Scientist: The target is the pilus assembly protein FimV from Chromobacteriaceae: MAGYYALRFFWKKVRYTKPCQRGIDPVGEAEVFLAYGRTRDAVRVLKDSLRDNPDDLPAKVTLLRAYSSECNREAYCLLARDVQSQVQGQPVWHTIQENGRRLAPQDPLFEIKL

The starting antibody Fv, numbered sequentially along each chain, is: VH: QVQLQESGPGLVKPSETLSLTCTVSGFSIKNDYWHWVRQAPGKGLEWLGVIDYTGSTVYNTPFTSRLTISVDTSKNQFSLKLSSVTAADTAVYYCARLSIVGPAHWGQGTLVTVSS VL: EIVLTQSPDFQSVTPKEKVTITCRASQSVIFFLHWYQQKPDQSPKLLIKHASTLLSGIPSRFSGSGSGTDFTLTINSLEAEDAATYYCQQSFSYPITFGQGTKLEIK

The two are predicted to dock like this:
Amino acid sequence: MAGYYALRFFWKKVRYTKPCQRGIDPVGEAEVFLAYGRTRDAVRVLKDSLRDNPDDLPAKVTLLRAYSSECNREAYCLLARDVQSQVQGQPVWHTIQENGRRLAPQDPLFEIKL
Amino acid sequence: QVQLQESGPGLVKPSETLSLTCTVSGFSIKNDYWHWVRQAPGKGLEWLGVIDYTGSTVYNTPFTSRLTISVDTSKNQFSLKLSSVTAADTAVYYCARLSIVGPAHWGQGTLVTVSS
Amino acid sequence: EIVLTQSPDFQSVTPKEKVTITCRASQSVIFFLHWYQQKPDQSPKLLIKHASTLLSGIPSRFSGSGSGTDFTLTINSLEAEDAATYYCQQSFSYPITFGQGTKLEIK
């Protein structure tokens, strides 16, 4: 009974087999979703990828972009703390802080240090 | 193992429609994102657009009125049509798989000349 | 639209020299910047993804650095086979854009 749609189907449930078996780079796929304005789909593929590869910095940075785009302040702040040790002292960290100040201006993580 | 091959006429008259097809082998077209890029002789690379497995497209801004990208999953092919061509559209046209950032898969390219 | 400006446009180089090519973006692309090599009459070949990640099979003399708006491709000891045109490409936002290219020739 489990007919796969020819297209299947349809909706993207985390319990079903994920397209990671397709050999598609999840960062690249999320970038396409973000370009289409499909932010929720970008979040989904990135979170799935990070479950299997939790230290993937490009995926984390792309997920921060997606959270910022949907104004998910809590998720953005949590992920920014997680990524800080990987990027502290690098220019990418300043970009993350700049976006963080717009989303969560009260969070000391995003303070400018002169 | 993934291979892309462009095909179509190499000569197109001004004001007509340039039409190319990319045949994908070694991978299912409905599982990825497919791009067209062109390169005028002696010039740099210019991205034209992308199509996903649902048939959704994004086109580079200068081409939005003239460019159509389509997919035929039954033939494992995607296609490009560029209408109202001029000599400025003379270029090598590449189909490519760019949503996988590394390794990028490009076709060999096909030169299309727009000439009377 | 993000404009990528490479420098230099052209460089004539001696084998075994260190070669540096720069790419400047009109706005931050974080590290979503990639480098391609294109030899005459060939399609482009991806060398480096995400600013600094060298692809499998690419010689270790190639390296990339940078983040934000300023990026560098370095060839630490140029070999004759490295004569080619090099392009940067960003994937940060659509439309995808390429730099204008840097042509390297051997003296």

Colleague: All structures and binding effects here are computed predictions, not laboratory measurements.

Scientist: What does VL Y94→L, in CDR-L3, do?

Colleague: Predicted affinity is much lower. The tyrosine lies against V32 and A35 on a target helix, and with leucine the antibody cannot be placed reliably. That small hydrophobic patch may need a broad ring to cover it. The starting design remains our reference.

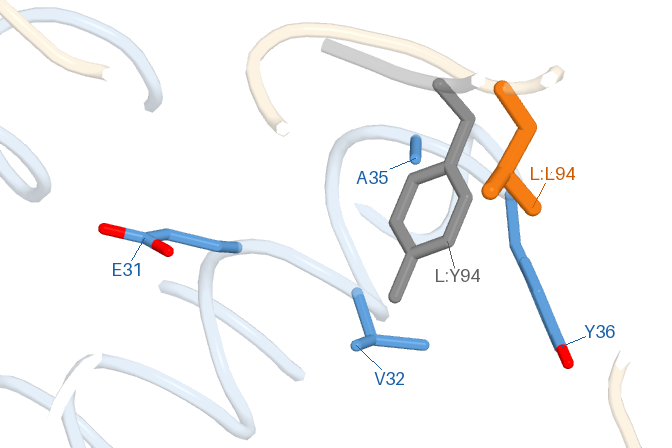
VL Y94→L near target E31, V32, A35 and Y36, with the old side chain gray, the new one orange and target residues blue. The close-ups each come from a single predicted structure, whose polar contacts are dashed; the description keeps to bonds found in a majority of the models.

Scientist: And VL F32→R, in CDR-L1?

Colleague: It comes out far behind in the prediction. Phenylalanine touches target E31 and V61, whereas the arginine variant has no dependable binding mode. Arginine could in principle pair with the glutamate, but a long, charged side chain seems unsuited to this partly nonpolar spot.

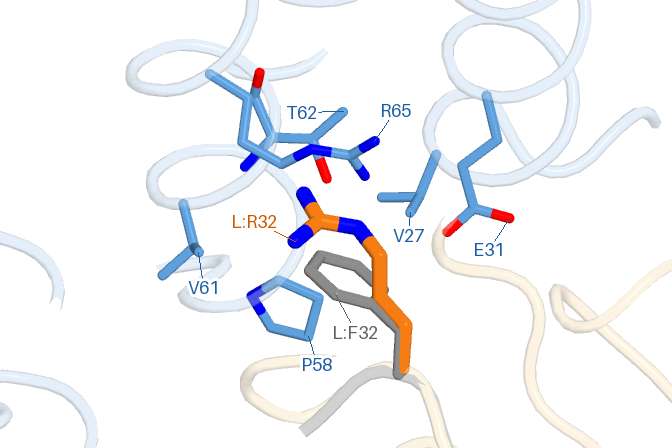
VL F32→R laid onto the earlier pose, with target V27, E31, P58, V61, T62 and R65.

Scientist: How about VL F92→W, in CDR-L3?

Colleague: It outperforms the start in silico and becomes the reference. Tryptophan keeps the packing and backbone hydrogen bond with target R65 and also reaches target V61, so the larger ring probably buries more nonpolar surface. The pose shifts too: VH Y33 gains target I24, while VH N31 leaves target R22.

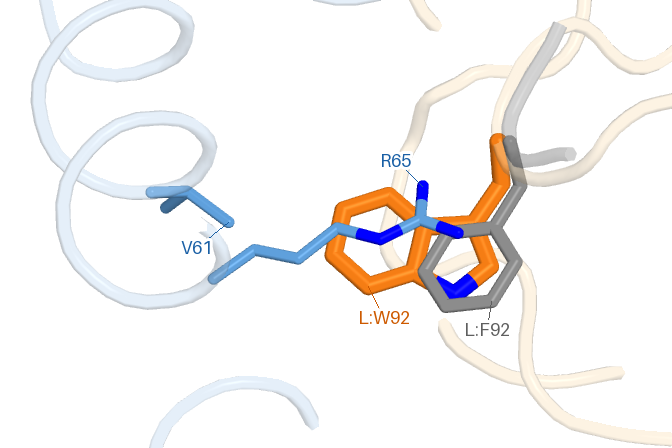
VL F92→W with target V61 and R65.

Scientist: What happens with VL F32→W?

Colleague: Predicted affinity drops sharply. In the reference, phenylalanine rests on target P58 and V61; with tryptophan, no convincing complex forms. Both are aromatic, which points to bulk as the difficulty.

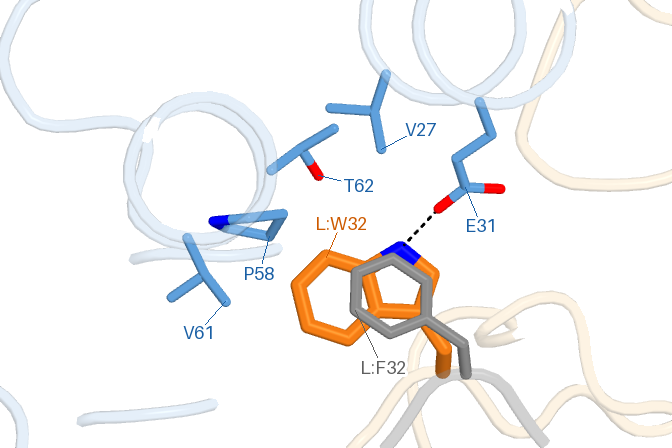
VL F32→W with target V27, E31, P58, V61 and T62.

Scientist: What about VH I51→M + VL S28→E, in CDR-H2 and CDR-L1?

Colleague: The pair comes out ahead in the prediction, and both edits join the reference. Before and after, VH position 51 only grazes target Y36, as VL position 28 does target T95. Elsewhere, VH D52 gains a backbone hydrogen bond to target Y36, while VH Y33 loses target I24 and VH I100 loses target D25. The benefit may be indirect, and neither edit can be credited alone.

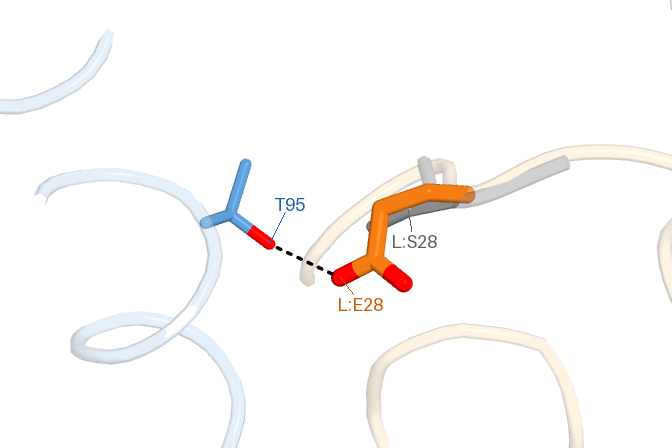
VL S28→E with target T95.

Scientist: How does VH V101→S, in CDR-H3, fare?

Colleague: It underperforms badly in silico. Valine sits against D25 in a target loop, and the serine variant's placement is uncertain. A small polar group may not supply the packing or loop shape that valine does.

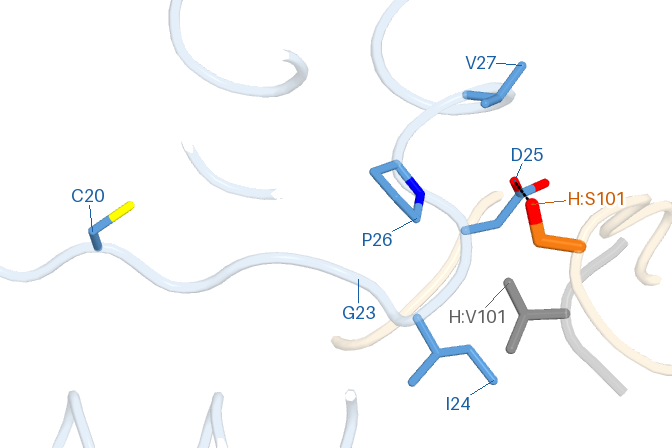
VH V101→S with target C20 and G23 through V27.

Scientist: And VH V101→K?

Colleague: Predicted affinity is again far lower. Lysine might seem a natural partner for target D25, yet it gives up valine's contact without yielding a trustworthy pose. Opposite charge alone appears insufficient.

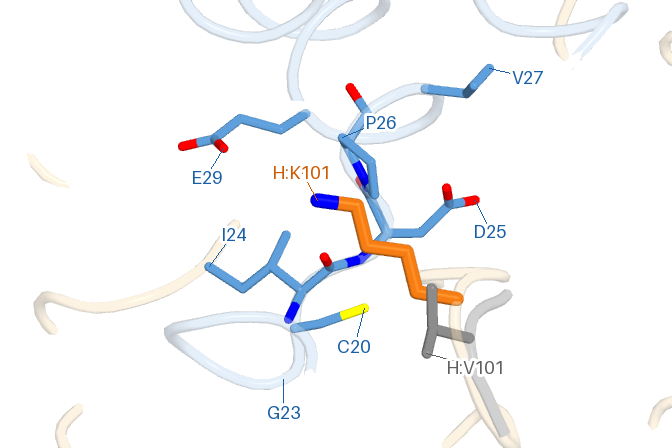
VH V101→K laid onto the earlier pose, with target C20, G23 through V27, and E29.

Scientist: What does VL F32→Y give?

Colleague: A variant far behind the reference in the prediction. Phenylalanine here contacts target V27, E31, P58 and V61, and tyrosine retains only V27. The added hydroxyl may be too much length or polarity for the site.

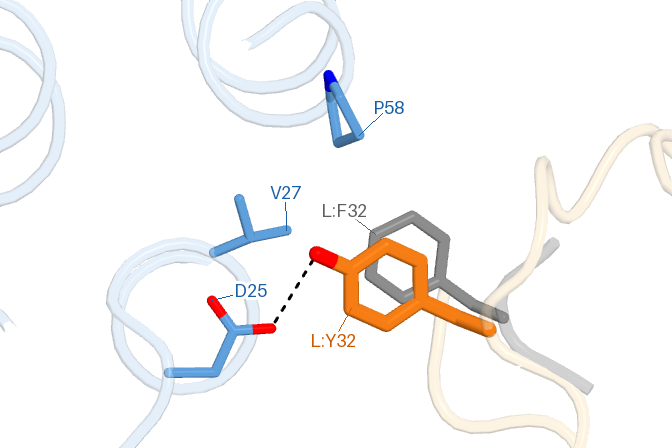
VL F32→Y, the old binder laid onto the new pose, with target D25, V27 and P58.

Scientist: What about VL S91→H, in CDR-L3?

Colleague: It underperforms by a wide margin in silico. Serine's hydrogen bond to target E31 disappears, and histidine meets target I24 in a shifted pose, where VL F31 also loses target V61. The ring probably cannot fit where the small hydroxyl does.

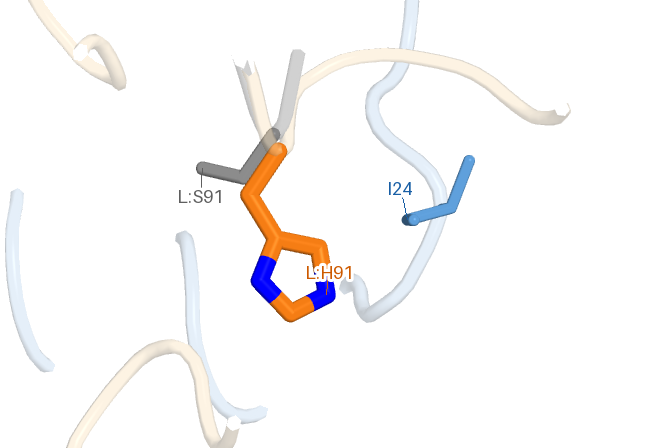
VL S91→H, the old binder laid onto the new pose, with target I24.

Scientist: And VH D52→K, in CDR-H2?

Colleague: Predicted affinity falls steeply. Aspartate lies against target Y36 and makes a backbone hydrogen bond to it. Lysine finds no lasting partner, and the antibody docks differently. Either the reversed charge or the extra length could be responsible.

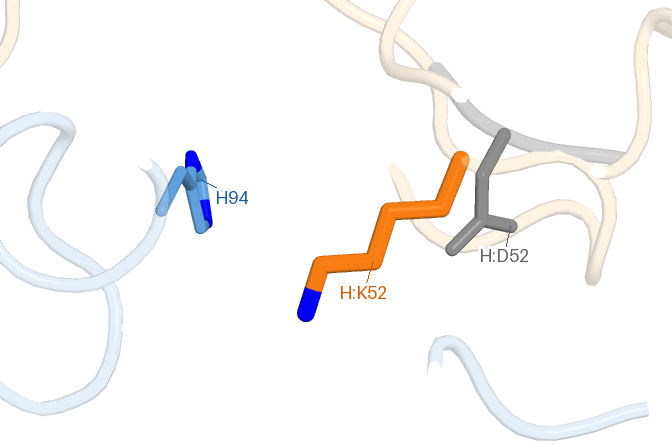
VH D52→K, the old binder laid onto the new pose, with target H94.

Scientist: How does VL F31→Y, in CDR-L1, compare?

Colleague: It is about level in the prediction, so the reference stands. Phenylalanine covers target L57, P58 and V61. Tyrosine, in a different pose, contacts target E31, V61 and R65 and hydrogen bonds to the V61 backbone. The new contacts may offset those lost.

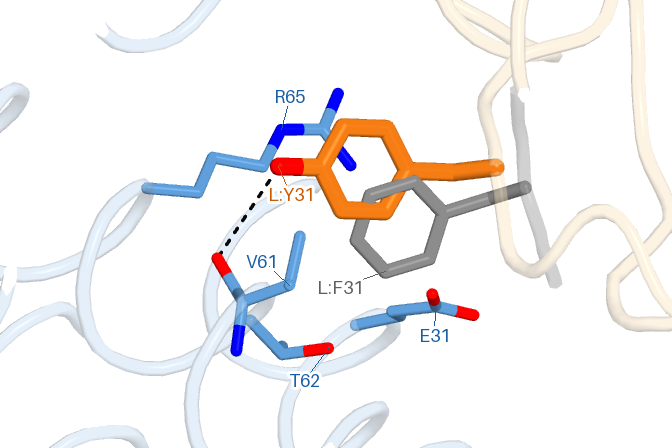
VL F31→Y, the old binder laid onto the new pose, with target E31, V61, T62 and R65.

Scientist: And VL F31→I?

Colleague: That comes out far behind in the prediction. Isoleucine keeps target P58 but misses L57 and V61. Being hydrophobic seems not to be enough without an aromatic ring's reach.

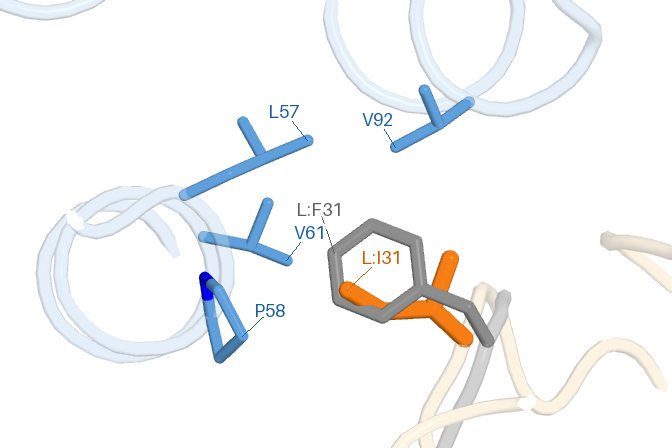
VL F31→I with target L57, P58, V61 and V92.

Scientist: What does VH M51→V do?

Colleague: Predicted affinity is much lower. Both residues merely brush target Y36. VH D52 gains a salt bridge with target R38 and VL F32 loses target P58, but these contacts do not explain so large a drop.

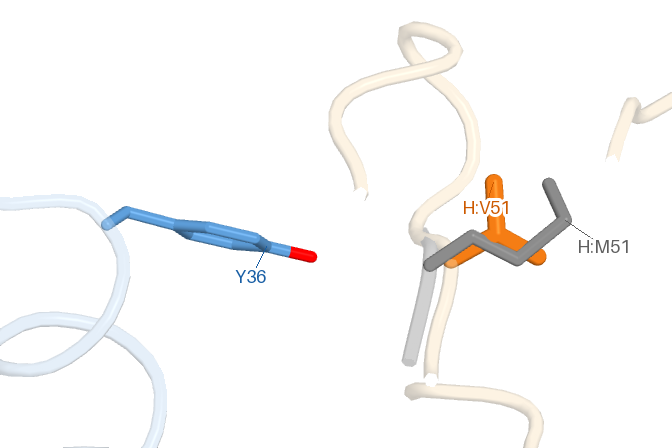
VH M51→V with target Y36.

Scientist: What about VH V101→D?

Colleague: It underperforms heavily in silico. Valine's contact with target D25 gives way to a complex with no reliable arrangement. Two aspartates could repel, but since serine and lysine also fare poorly, losing the nonpolar side chain is the likelier common cause.

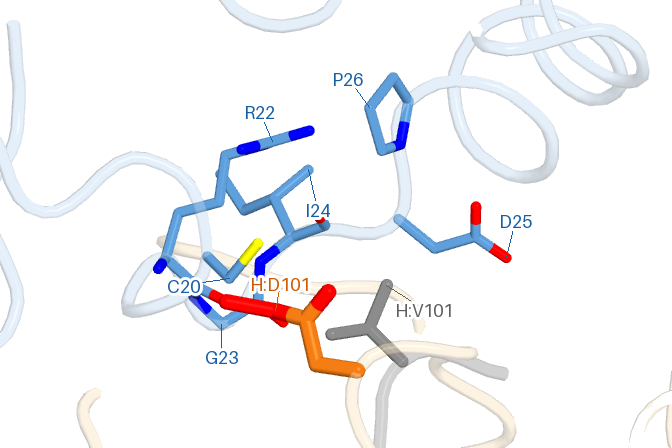
VH V101→D with target C20 and R22 through P26.

Scientist: And VH N31→D, in CDR-H1?

Colleague: Predicted affinity is essentially unchanged, and the edit is not kept. Either residue only skims target I24, so the added charge presumably has little to act on.

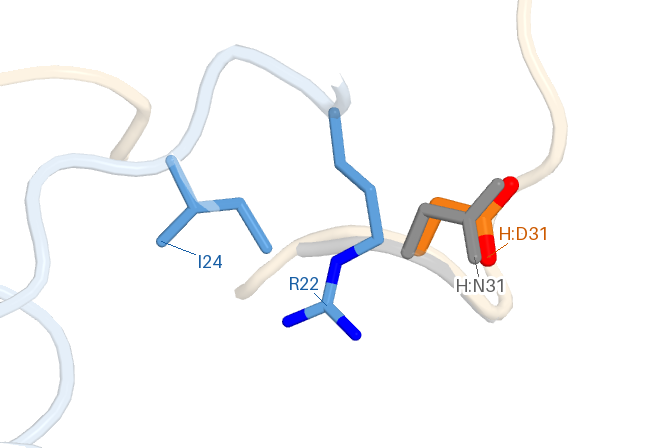
VH N31→D with target R22 and I24.

Scientist: How does VH I100→T, in CDR-H3, fare?

Colleague: Predicted affinity is higher, making this variant the reference. Isoleucine hardly reaches target D25, whereas threonine hydrogen bonds to it. Threonine keeps the branched shape while offering a hydroxyl, which plausibly suits the carboxylate better. VH Y33 also regains target I24, and VH L98 settles against target G28.

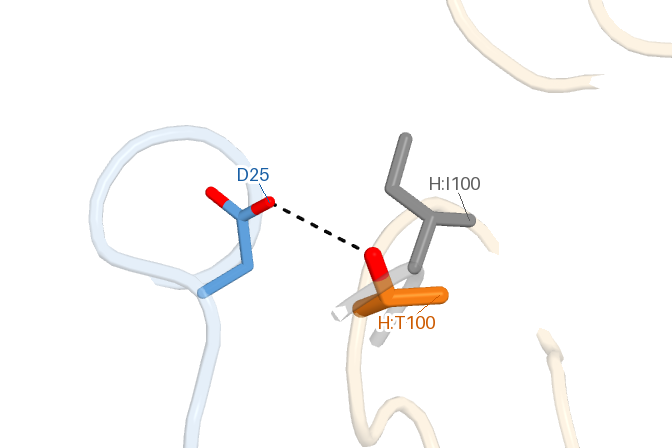
VH I100→T with target D25.

Scientist: What about VH S99→N, next door?

Colleague: It roughly ties in silico, so serine stays. Both residues share a main-chain hydrogen bond with the backbone of target D25. Asparagine also touches target G28 and bonds to its backbone, while VH N31 and VH V101 gain backbone hydrogen bonds to target R22 and G23, respectively. However, VH Y33 loses target I24 and VH L98 loses target G28, perhaps cancelling the gains.

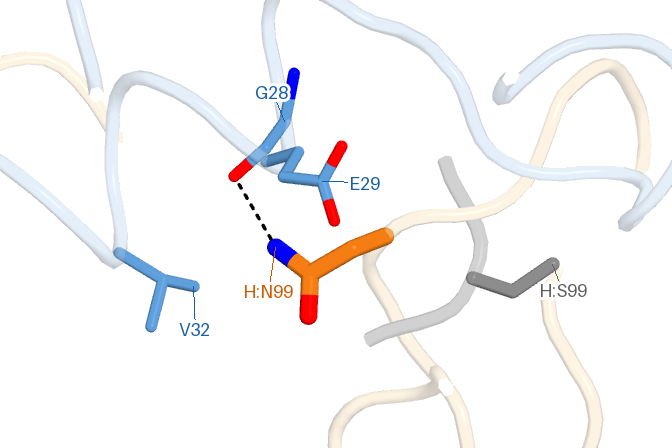
VH S99→N with target G28, E29 and V32.

Scientist: And VL F32→A?

Colleague: It comes out about even in the prediction and is not adopted. Alanine gives up target P58 and V61 and only just reaches target E31. Meanwhile VH F27, N31 and R97 engage target R22, although VH Y33 and L98 lose packing and VH D52 loses a hydrogen bond to target Y36. The ring thus looks dispensable, possibly through compensation, and the arginine, tryptophan and tyrosine results may reflect crowding.

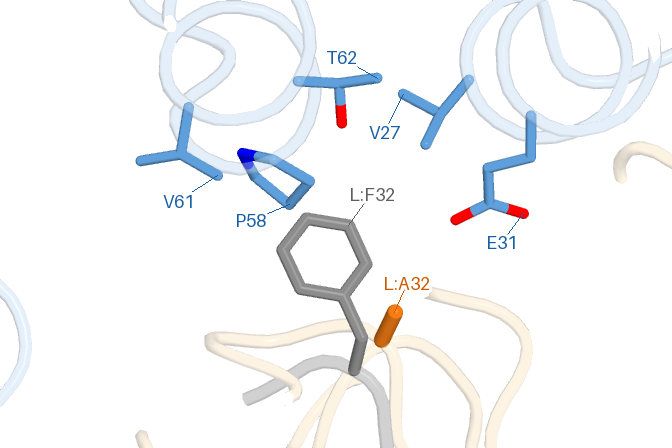
VL F32→A with target V27, E31, P58, V61 and T62.

Scientist: Which design is best overall?

Colleague: The one carrying VH I51→M + VH I100→T + VL S28→E + VL F92→W, whose predicted affinity is far higher than the start's. Its interface is modelled with confidence, and its sequence is: VH: QVQLQESGPGLVKPSETLSLTCTVSGFSIKNDYWHWVRQAPGKGLEWLGVMDYTGSTVYNTPFTSRLTISVDTSKNQFSLKLSSVTAADTAVYYCARLSTVGPAHWGQGTLVTVSS VL: EIVLTQSPDFQSVTPKEKVTITCRASQEVIFFLHWYQQKPDQSPKLLIKHASTLLSGIPSRFSGSGSGTDFTLTINSLEAEDAATYYCQQSWSYPITFGQGTKLEIK

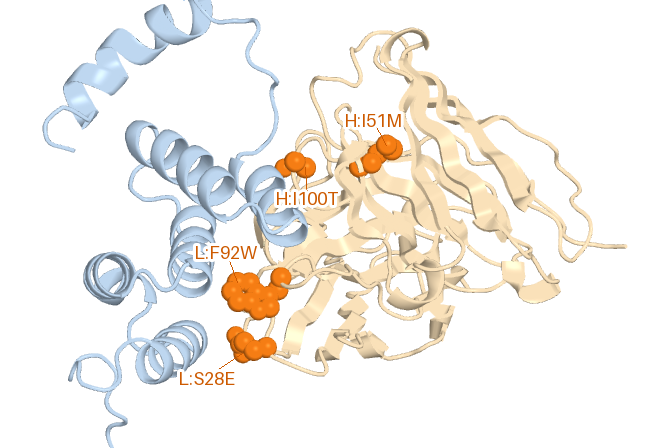
The whole final complex, with the target pale blue, the binder pale orange and side chains that differ from the start as orange spheres.

Scientist: So what does this target want from a binder?

Colleague: The predictions favor aromatic rings over its helices: VL Y94 on target E31, V32 and A35, VL W92 on target V61 and R65, and VL F31 on target L57, P58 and V61. Tyrosine can replace that phenylalanine, in another pose.

They also favor compact hydrogen-bonding residues, with VL S91 at target E31, VH D52 at target Y36 and VH T100 at target D25. That aspartate is further held by the VH S99 backbone and a salt bridge from framework residue VL K49, while VH Y33 bonds to target E29. Valine is preferred at VH 101, and methionine over valine at VH 51, although neither is a main contact in the final model.

The predictions argue against anything larger than phenylalanine at VL 32, aliphatic replacements at VL 31 or 94, histidine at VL 91, lysine at VH 52, and polar or charged residues at VH 101. Despite the target's acidic residues at this site, every lysine or arginine introduced lowers predicted affinity sharply, so fit appears to matter more than added positive charge.